# Shaping a helical minibinder against dihydroxy-acid dehydratase

A histidine on a strand of the target, with an isoleucine and a leucine nearby, gives this site its most distinctive feature: a polar ring in hydrophobic company. Loops and a short stretch of helix supply much of the remaining surface. The target is dihydroxy-acid dehydratase from Bacteroidota, and the sequence used here may represent a single domain of it.

Target sequence: MADIKKGTVIRGLKNANLKPFSSEEVDQHGRLLDASVNSIEGSNNIAAIMVGMAPAMHAYGTRTSTAEKIIQKGGRVLKAPIPGNPNHCLISGLELKDANNLFS

The binder is a 74-residue miniprotein that meets the target with two helices, chiefly the second.

Starting binder: SAEERRRLEERLRAIEEEIAEEEATRRELEEKLADPNLSPEERKFYTSDLAMAEFEIRSAKRRYRVLLAAYLAL

Predicted structure:
Amino acid sequence: MADIKKGTVIRGLKNANLKPFSSEEVDQHGRLLDASVNSIEGSNNIAAIMVGMAPAMHAYGTRTSTAEKIIQKGGRVLKAPIPGNPNHCLISGLELKDANNLFS
Amino acid sequence: SAEERRRLEERLRAIEEEIAEEEATRRELEEKLADPNLSPEERKFYTSDLAMAEFEIRSAKRRYRVLLAAYLAL
């Protein structure tokens, strides 16, 4: 499973609640476990990155960060394509507070 | 500890509810997609949401297994 090491990372907002990530998306240590985002290695092209993101996942807009910032805070962004979304990725290892701060 | 055990129990129950909600969402999307009069645009819309709901179910089940293992290790 390949890491995204550089570029824009986009998190869709599927609820009117303004926090990008919820406490339900973490492991027993409070770190994200497989939280869905879209990204393309080395890309900052928002439109290209968003291709294939499910409509329900960004019904209330998006928030962005970068793979560099996520890695600096101890997280990983892993490629995890799904049907219809080749740019689907998962964030793991990032503490919930840092995730919500980086994507604010 | 008793507090840590209680906290994990609450989280495990919350994930069970999340899975049930996502499975209901998947079922509703499957019903919408069964409509032969669905427009191509609606079909694409629901197909994308269905794929994501199916992934969210798998992801929640993986998260459940991680937390269950932590719980049983107490």

All structures and binding effects described here are computed, not measured. Each mutant is made from the baseline, meaning the best design so far, and is compared with it. Edits always refer to the binder.

## 1. E56->V

E56->V is a predicted regression from the baseline. The glutamate, on helix 2, forms a salt bridge with target K14, whereas valine finds no lasting partner. A short, nonpolar side chain probably cannot reach or satisfy the polar groups opposite this position. The starting design remains the baseline.

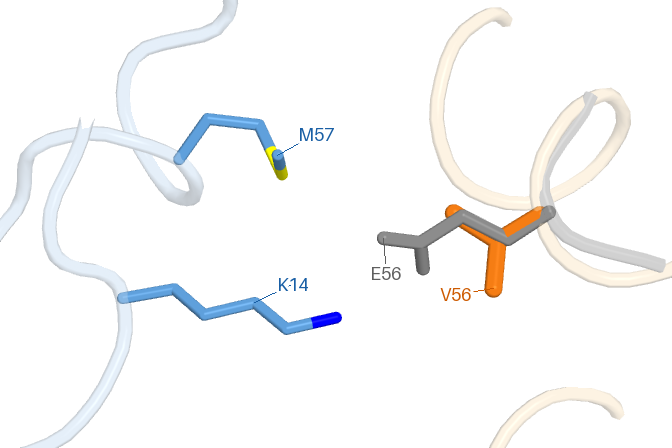
E56->V beside target K14 and M57, with the old side chain in gray, the new one in orange and target residues in blue. The close-ups each come from a single predicted structure, whose polar contacts are dashed; the text follows the consensus of the predictions, so the two can differ.

## 2. F45->M

Against the target, F45->M makes for a better predicted binder. Both side chains rest against target P55 from the early part of helix 2, so the contacts alone do not explain the gain. Flexible methionine may settle around the proline more comfortably than a rigid aromatic ring. M45 is carried forward.

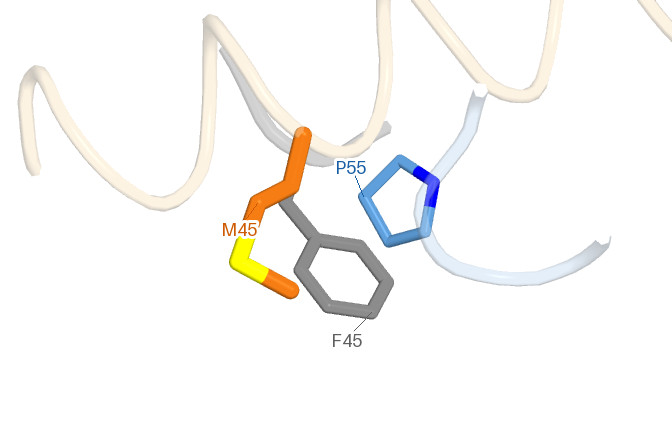
F45->M next to target P55.

## 3. D49->A

I'd call D49->A a heavy loser for predicted binding. The helix 2 aspartate touches target A56 and hydrogen-bonds to its backbone, while alanine holds no stable contact. Binder R11 also stops leaning on target V26, and binder M52 trades target A54 for I82.

Backbone amides near the start of a helix often make good partners for a carboxylate, which may be why aspartate suits this spot. D49 stays.

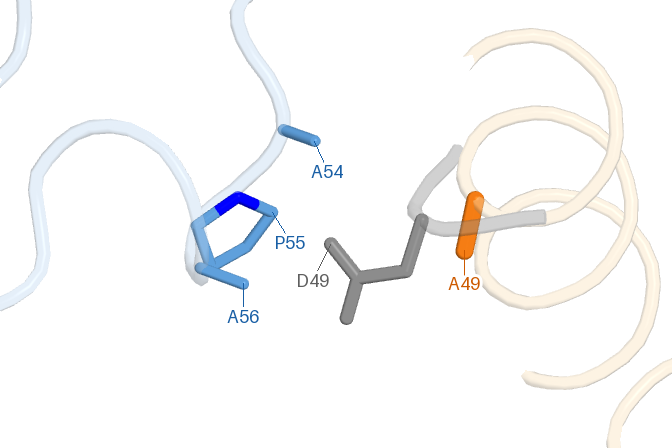
D49->A opposite target A54, P55 and A56.

## 4. F55->Y

The modelled grip of the F55->Y mutant on the target loosens. From the middle of helix 2, either ring lies against target I82, H88 and L90. Since the partners are the same, the cause is uncertain, but tyrosine may bring its hydroxyl into a sheltered patch without repaying the cost of removing it from water. The edit is dropped.

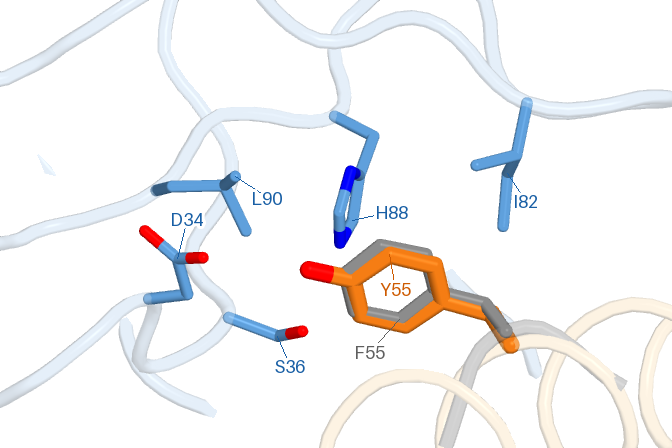
F55->Y among target D34, S36, I82, H88 and L90.

## 5. A14->L, E22->Q and F55->Y

Together, A14->L, E22->Q and F55->Y are a computed step back from the baseline. On helix 1, position 14 only grazes target E24 and position 22 only grazes target K14, both before and after. Binder Y55 keeps the ring's neighbours and adds a hydrogen bond to the backbone of target D34, while binder R11 loses one to the backbone of target S23.

The result agrees with that for tyrosine alone, although the blame cannot be divided among these edits. None is kept.

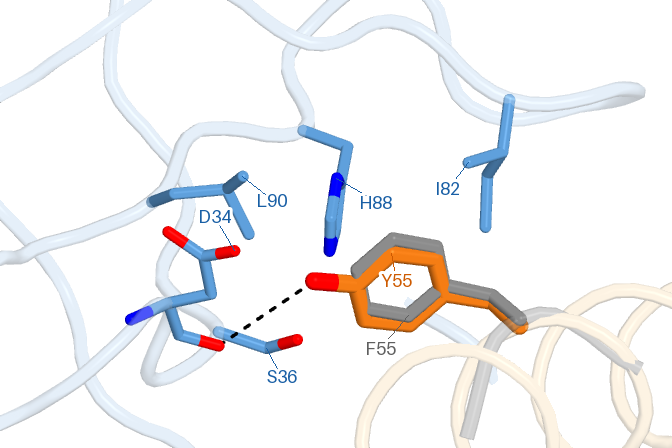
The F55->Y edit of this mutant, with target D34, S36, I82, H88 and L90.

## 6. E22->K

Against the target, E22->K makes for a far worse predicted binder. The helix 1 glutamate merely brushes target K14, yet with lysine in its place the binder has no reliable position on the target. Repulsion between the two lysines is a plausible cause, because charges act beyond direct contact, but there is no dependable structure to check this against. E22 stays.

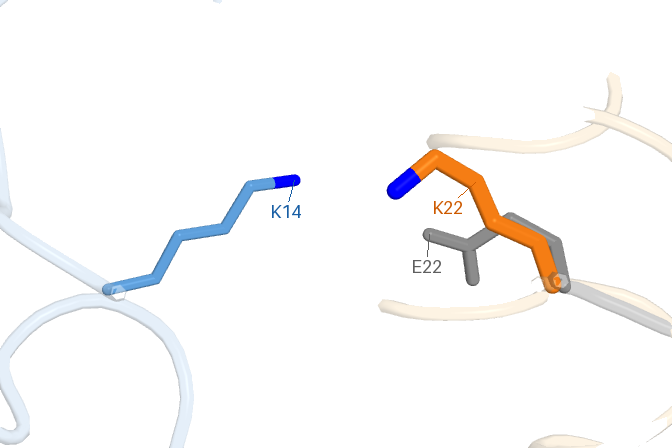
E22->K near target K14, with the mutant laid onto the earlier design's pose.

## 7. F55->Y, E56->Y and A70->G

I'd call the combination of F55->Y, E56->Y and A70->G a major loss for expected binding. In the baseline, F55 meets target I82, H88 and L90, E56 pairs with target K14, and A70 sits against target Q28. How the mutant docks is uncertain.

It combines an edit already unfavorable alone with a lost charge and a glycine that could weaken helix 2. Any of these may contribute, and the baseline stands.

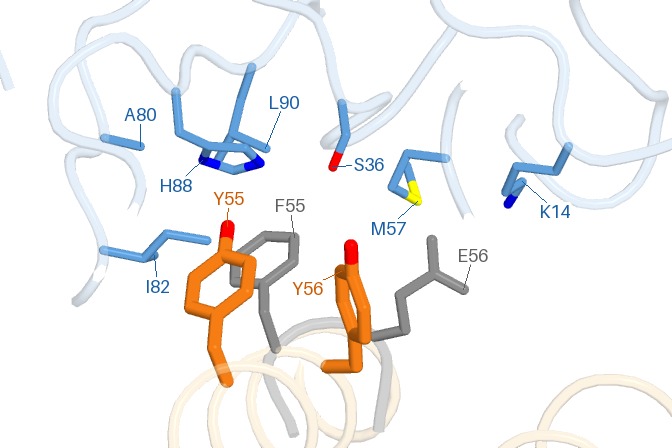
F55->Y and E56->Y, with target residues including K14, I82, H88 and L90.

## 8. A51->D, M52->I and E56->M

With A51->D, M52->I and E56->M, the predicted grip loosens sharply. The original helix 2 residues contact target P83, target A54 and M57, and target K14, respectively. The mutant yields no trustworthy bound arrangement.

Placing a charge against proline, introducing a branched side chain and removing a salt bridge could each be costly, but their effects cannot be separated here. All are discarded.

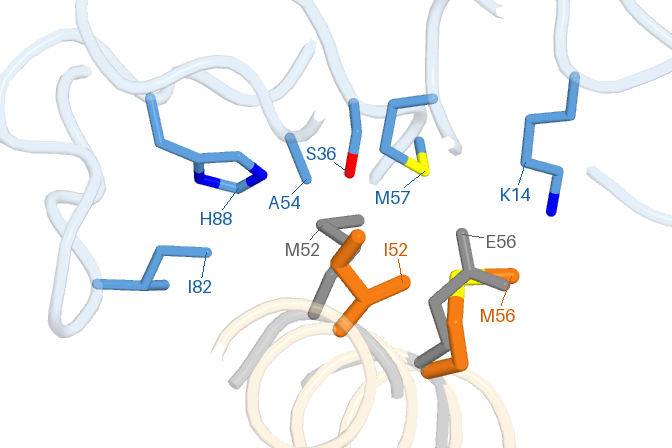
M52->I and E56->M, with target residues including K14, A54 and M57.

## 9. A51->S

A51->S brings essentially no predicted change from the baseline. Serine preserves alanine's contact with target P83 and adds a hydrogen bond to that loop residue's backbone. The new bond may simply replace one that the hydroxyl would otherwise make with water, leaving little net gain. The baseline keeps A51.

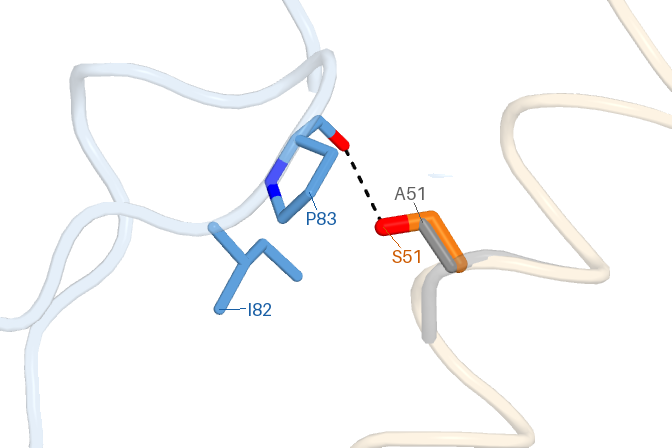
A51->S beside target I82 and P83.

## 10. S59->K

Against the target, S59->K is expected to make a worse binder. Serine on helix 2 only skims target L33 and D34. Lysine lies along D34 and hydrogen-bonds to its backbone and to target S36, but binder A51 loses touch with target P83.

Accommodating the long, charged chain may shift the helix enough to outweigh the local gains. S59 stays.

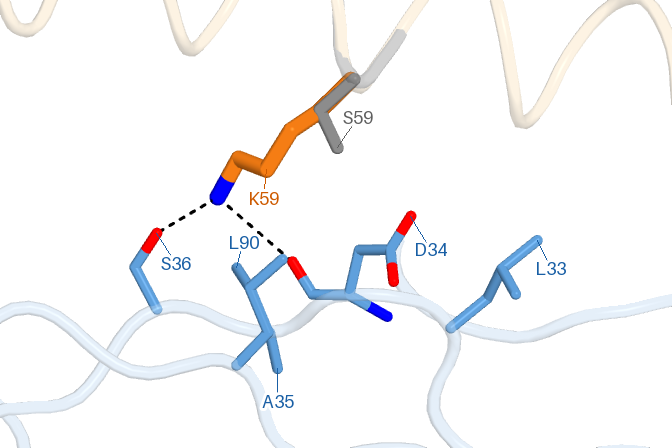
S59->K with target L33, D34, A35, S36 and L90.

## 11. S48->Y

I'd call S48->Y a loser by a wide margin for predicted binding. The small helix 2 serine rests on target A54, while tyrosine spreads across target G52, A54, P55 and G84. The broader contact does not account for the decline. One reading is that the helix passes too close to these loops to fit a large ring without strain. The edit is dropped.

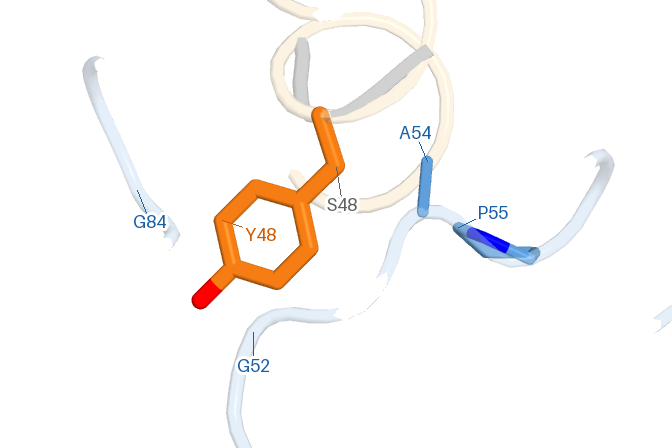
S48->Y among target G52, A54, P55 and G84.

## 12. F55->H

The computed grip of the F55->H mutant loosens. Histidine retains the contacts with target I82, H88 and L90 and gains a hydrogen bond to target S36, while binder D49 no longer nestles against target A56. As with tyrosine, a more polar ring seems poorly suited to this largely hydrophobic patch, even when it finds a bonding partner. The baseline is unchanged.

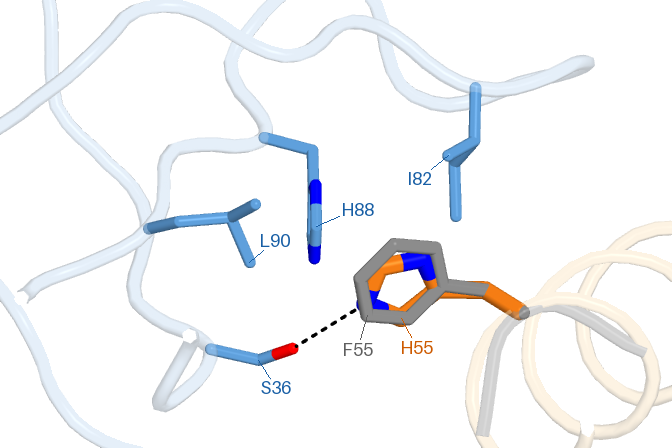
F55->H facing target S36, I82, H88 and L90.

## 13. P40->E, M52->Q and L67->I

Together, P40->E, M52->Q and L67->I are a predicted improvement on the baseline. Position 40, at the start of helix 2, has no persistent target contact in either form, and position 67 lies against target D27 and Q28 in both. Binder Q52 keeps methionine's contacts with target A54 and M57 and adds a hydrogen bond to target S36. Binder E56 also bonds to S36, giving up its salt bridge with target K14, and binder R11 loses its bond to the backbone of target S23.

The polar network around target S36 is an attractive explanation, but no single edit can be credited. All three enter the baseline.

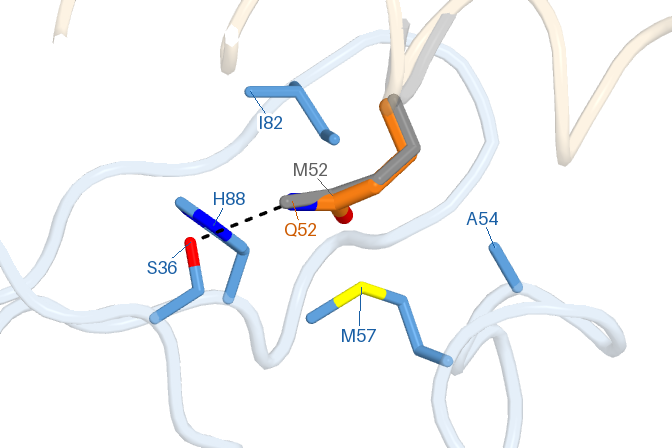
M52->Q with target S36, A54, M57, I82 and H88.

## 14. D49->A

On the updated baseline, D49->A again makes for a far worse predicted binder. The hydrogen bond and close contact with target A56 disappear, leaving alanine faintly touching target A54. Binder Q52 loses its hold on A54, and a new bond from binder S48 to the backbone of target G52 does not compensate.

The same large loss in two backgrounds suggests that aspartate anchors this part of helix 2. D49 stays.

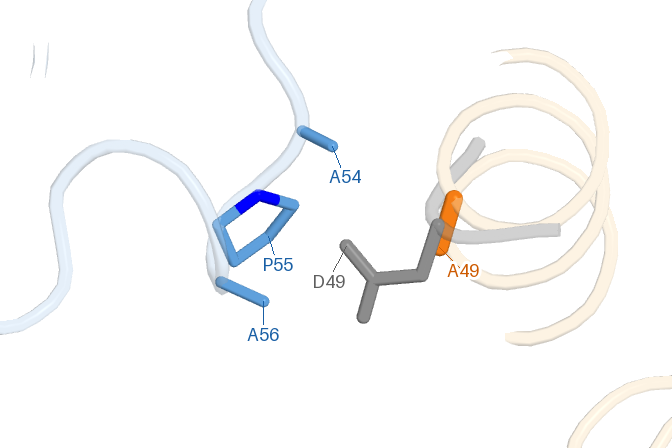
D49->A beside target A54, P55 and A56.

## 15. F55->A

I'd call F55->A a winner for predicted binding. Alanine keeps the contact with target I82 but gives up target H88 and L90. Binder S59 now hydrogen-bonds to the backbone of target D34, and binder R62 settles against that residue. There are apparent costs: binder E56 approaches the like-charged target E25, binder E22 loses a salt bridge it had formed with target K14, and binder R63 stops resting on target E24.

Removing the ring may let helix 2 seat better along the target strand. Tyrosine and histidine, tried on an earlier baseline, added polarity while retaining bulk. A55 is carried forward.

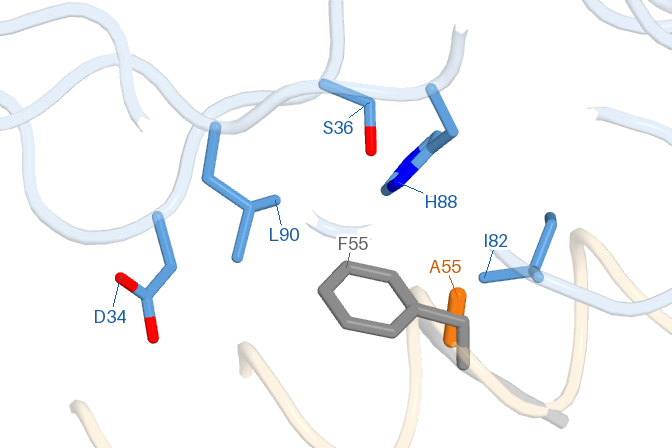
F55->A among target D34, S36, I82, H88 and L90.

## 16. S59->H

The modelled grip of the S59->H mutant neither tightens nor loosens appreciably. Both residues touch target D34, but histidine exchanges serine's backbone hydrogen bond there for contact with target L90. These changes may roughly cancel. Some extra size is evidently tolerated in this background, although the longer, charged lysine fared worse in an earlier one. S59 stays.

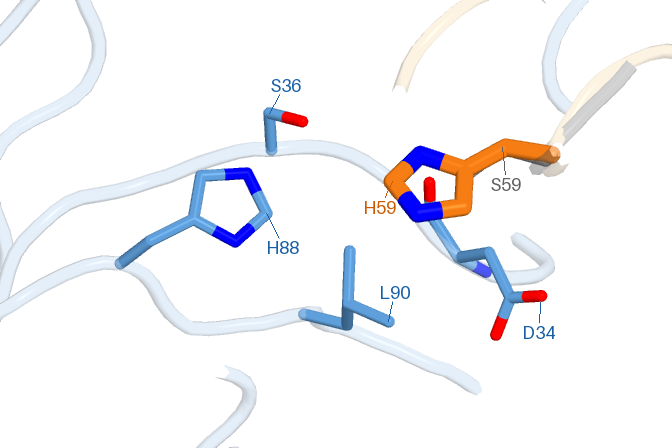
S59->H near target D34, S36, H88 and L90.

## 17. A14->S, A51->S and R62->M

The set A14->S, A51->S and R62->M is a predicted regression from the baseline. Binder S14 just reaches target E24, where alanine had no regular contact, and binder S51 again adds a bond to the backbone of target P83. At position 62, arginine's salt bridge and contact with target D34 give way to methionine lying against target L33. Binder E56 regains its salt bridge with target K14.

Because A51->S was about neutral earlier, losing the pairing with target D34 is the leading suspect, though it is not tested alone. None of the edits is kept.

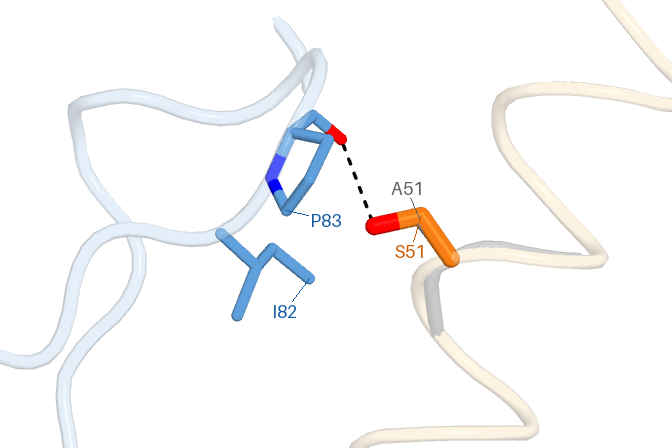
The A51->S edit of this mutant, with target I82 and P83.

## 18. S48->A

Against the target, S48->A leaves predicted binding about the same. In this baseline, serine lightly brushes the target from G52 to P55. Alanine sits against target A54, and binder R63 gains a hydrogen bond to the backbone of target D34. Taken with the tyrosine result, this suggests that small size matters more than a hydroxyl at position 48. The baseline keeps serine.

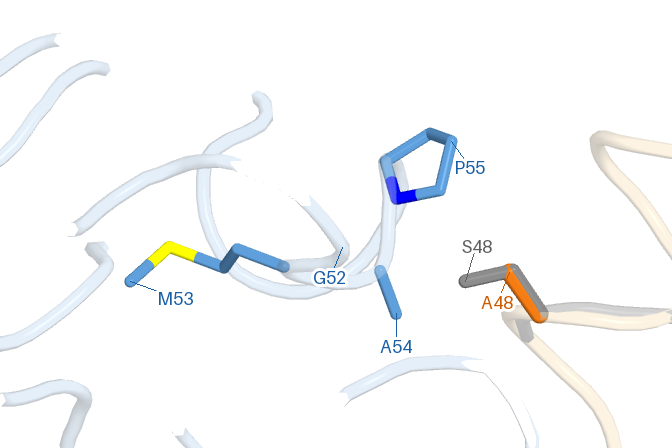
S48->A opposite target G52, M53, A54 and P55.

## 19. R11->Y, D49->R and Q52->D

I'd call R11->Y, D49->R and Q52->D together a severe loss for computed binding. In the baseline, R11 on helix 1 bonds to the backbone of target V26 and D27, D49 to the backbone of target A56, and Q52 to target S36. The mutant cannot be placed on the target with confidence.

Reversing the charge at position 49 is a likely contributor, given the alanine results, but the other edits also replace hydrogen-bonding residues. The baseline stands.

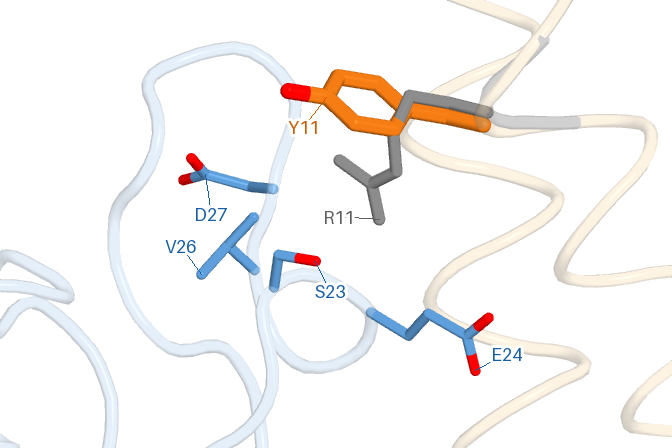
R11->Y near target S23, E24, V26 and D27, with the mutant laid onto the earlier design's pose.

## What the target wants from a binder

The best design overall is mutant 15, which carries P40->E, F45->M, M52->Q, F55->A and L67->I. It is predicted to bind far better than the starting design, and its interface is modelled with confidence.

Final binder: SAEERRRLEERLRAIEEEIAEEEATRRELEEKLADPNLSEEERKMYTSDLAQAEAEIRSAKRRYRVILAAYLAL

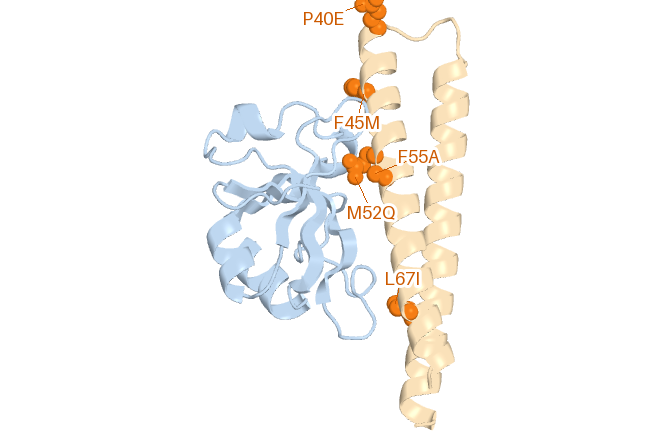
The final complex, with the target in pale blue, the binder in pale orange and side chains that differ from the start as orange spheres.

The predictions most clearly favor keeping aspartate at binder position 49, bonded to the backbone of target A56. Nearby, they favor flexible, hydrophobic methionine at 45 against target P55 and a small residue at 48. Alanine and serine serve about equally at 51, against target P83. At 55, alanine against target I82 is preferred to phenylalanine, at least alongside binder Q52.

The middle of the favored interface is polar. Binder Q52 and E56 bond to target S36, while binder S59 and the positively charged R62 engage target D34, with histidine also tolerated at 59. Support for Q52 and R62 comes only from combined edits. Binder R11 and R63 bond to the target backbone, and binder V66, I67 and A70 offer nonpolar surfaces to target L33, D27 and Q28, although none of these positions is tested alone.

The predictions argue against removing the carboxylate at binder position 49, and against a bulky ring at 48, a polar ring at 55, valine at 56, or lysine at 22 or 59. Overall they appear to favor side chains that let helix 2 sit comfortably and reach the target's backbone, even when a larger residue would touch more of the surface.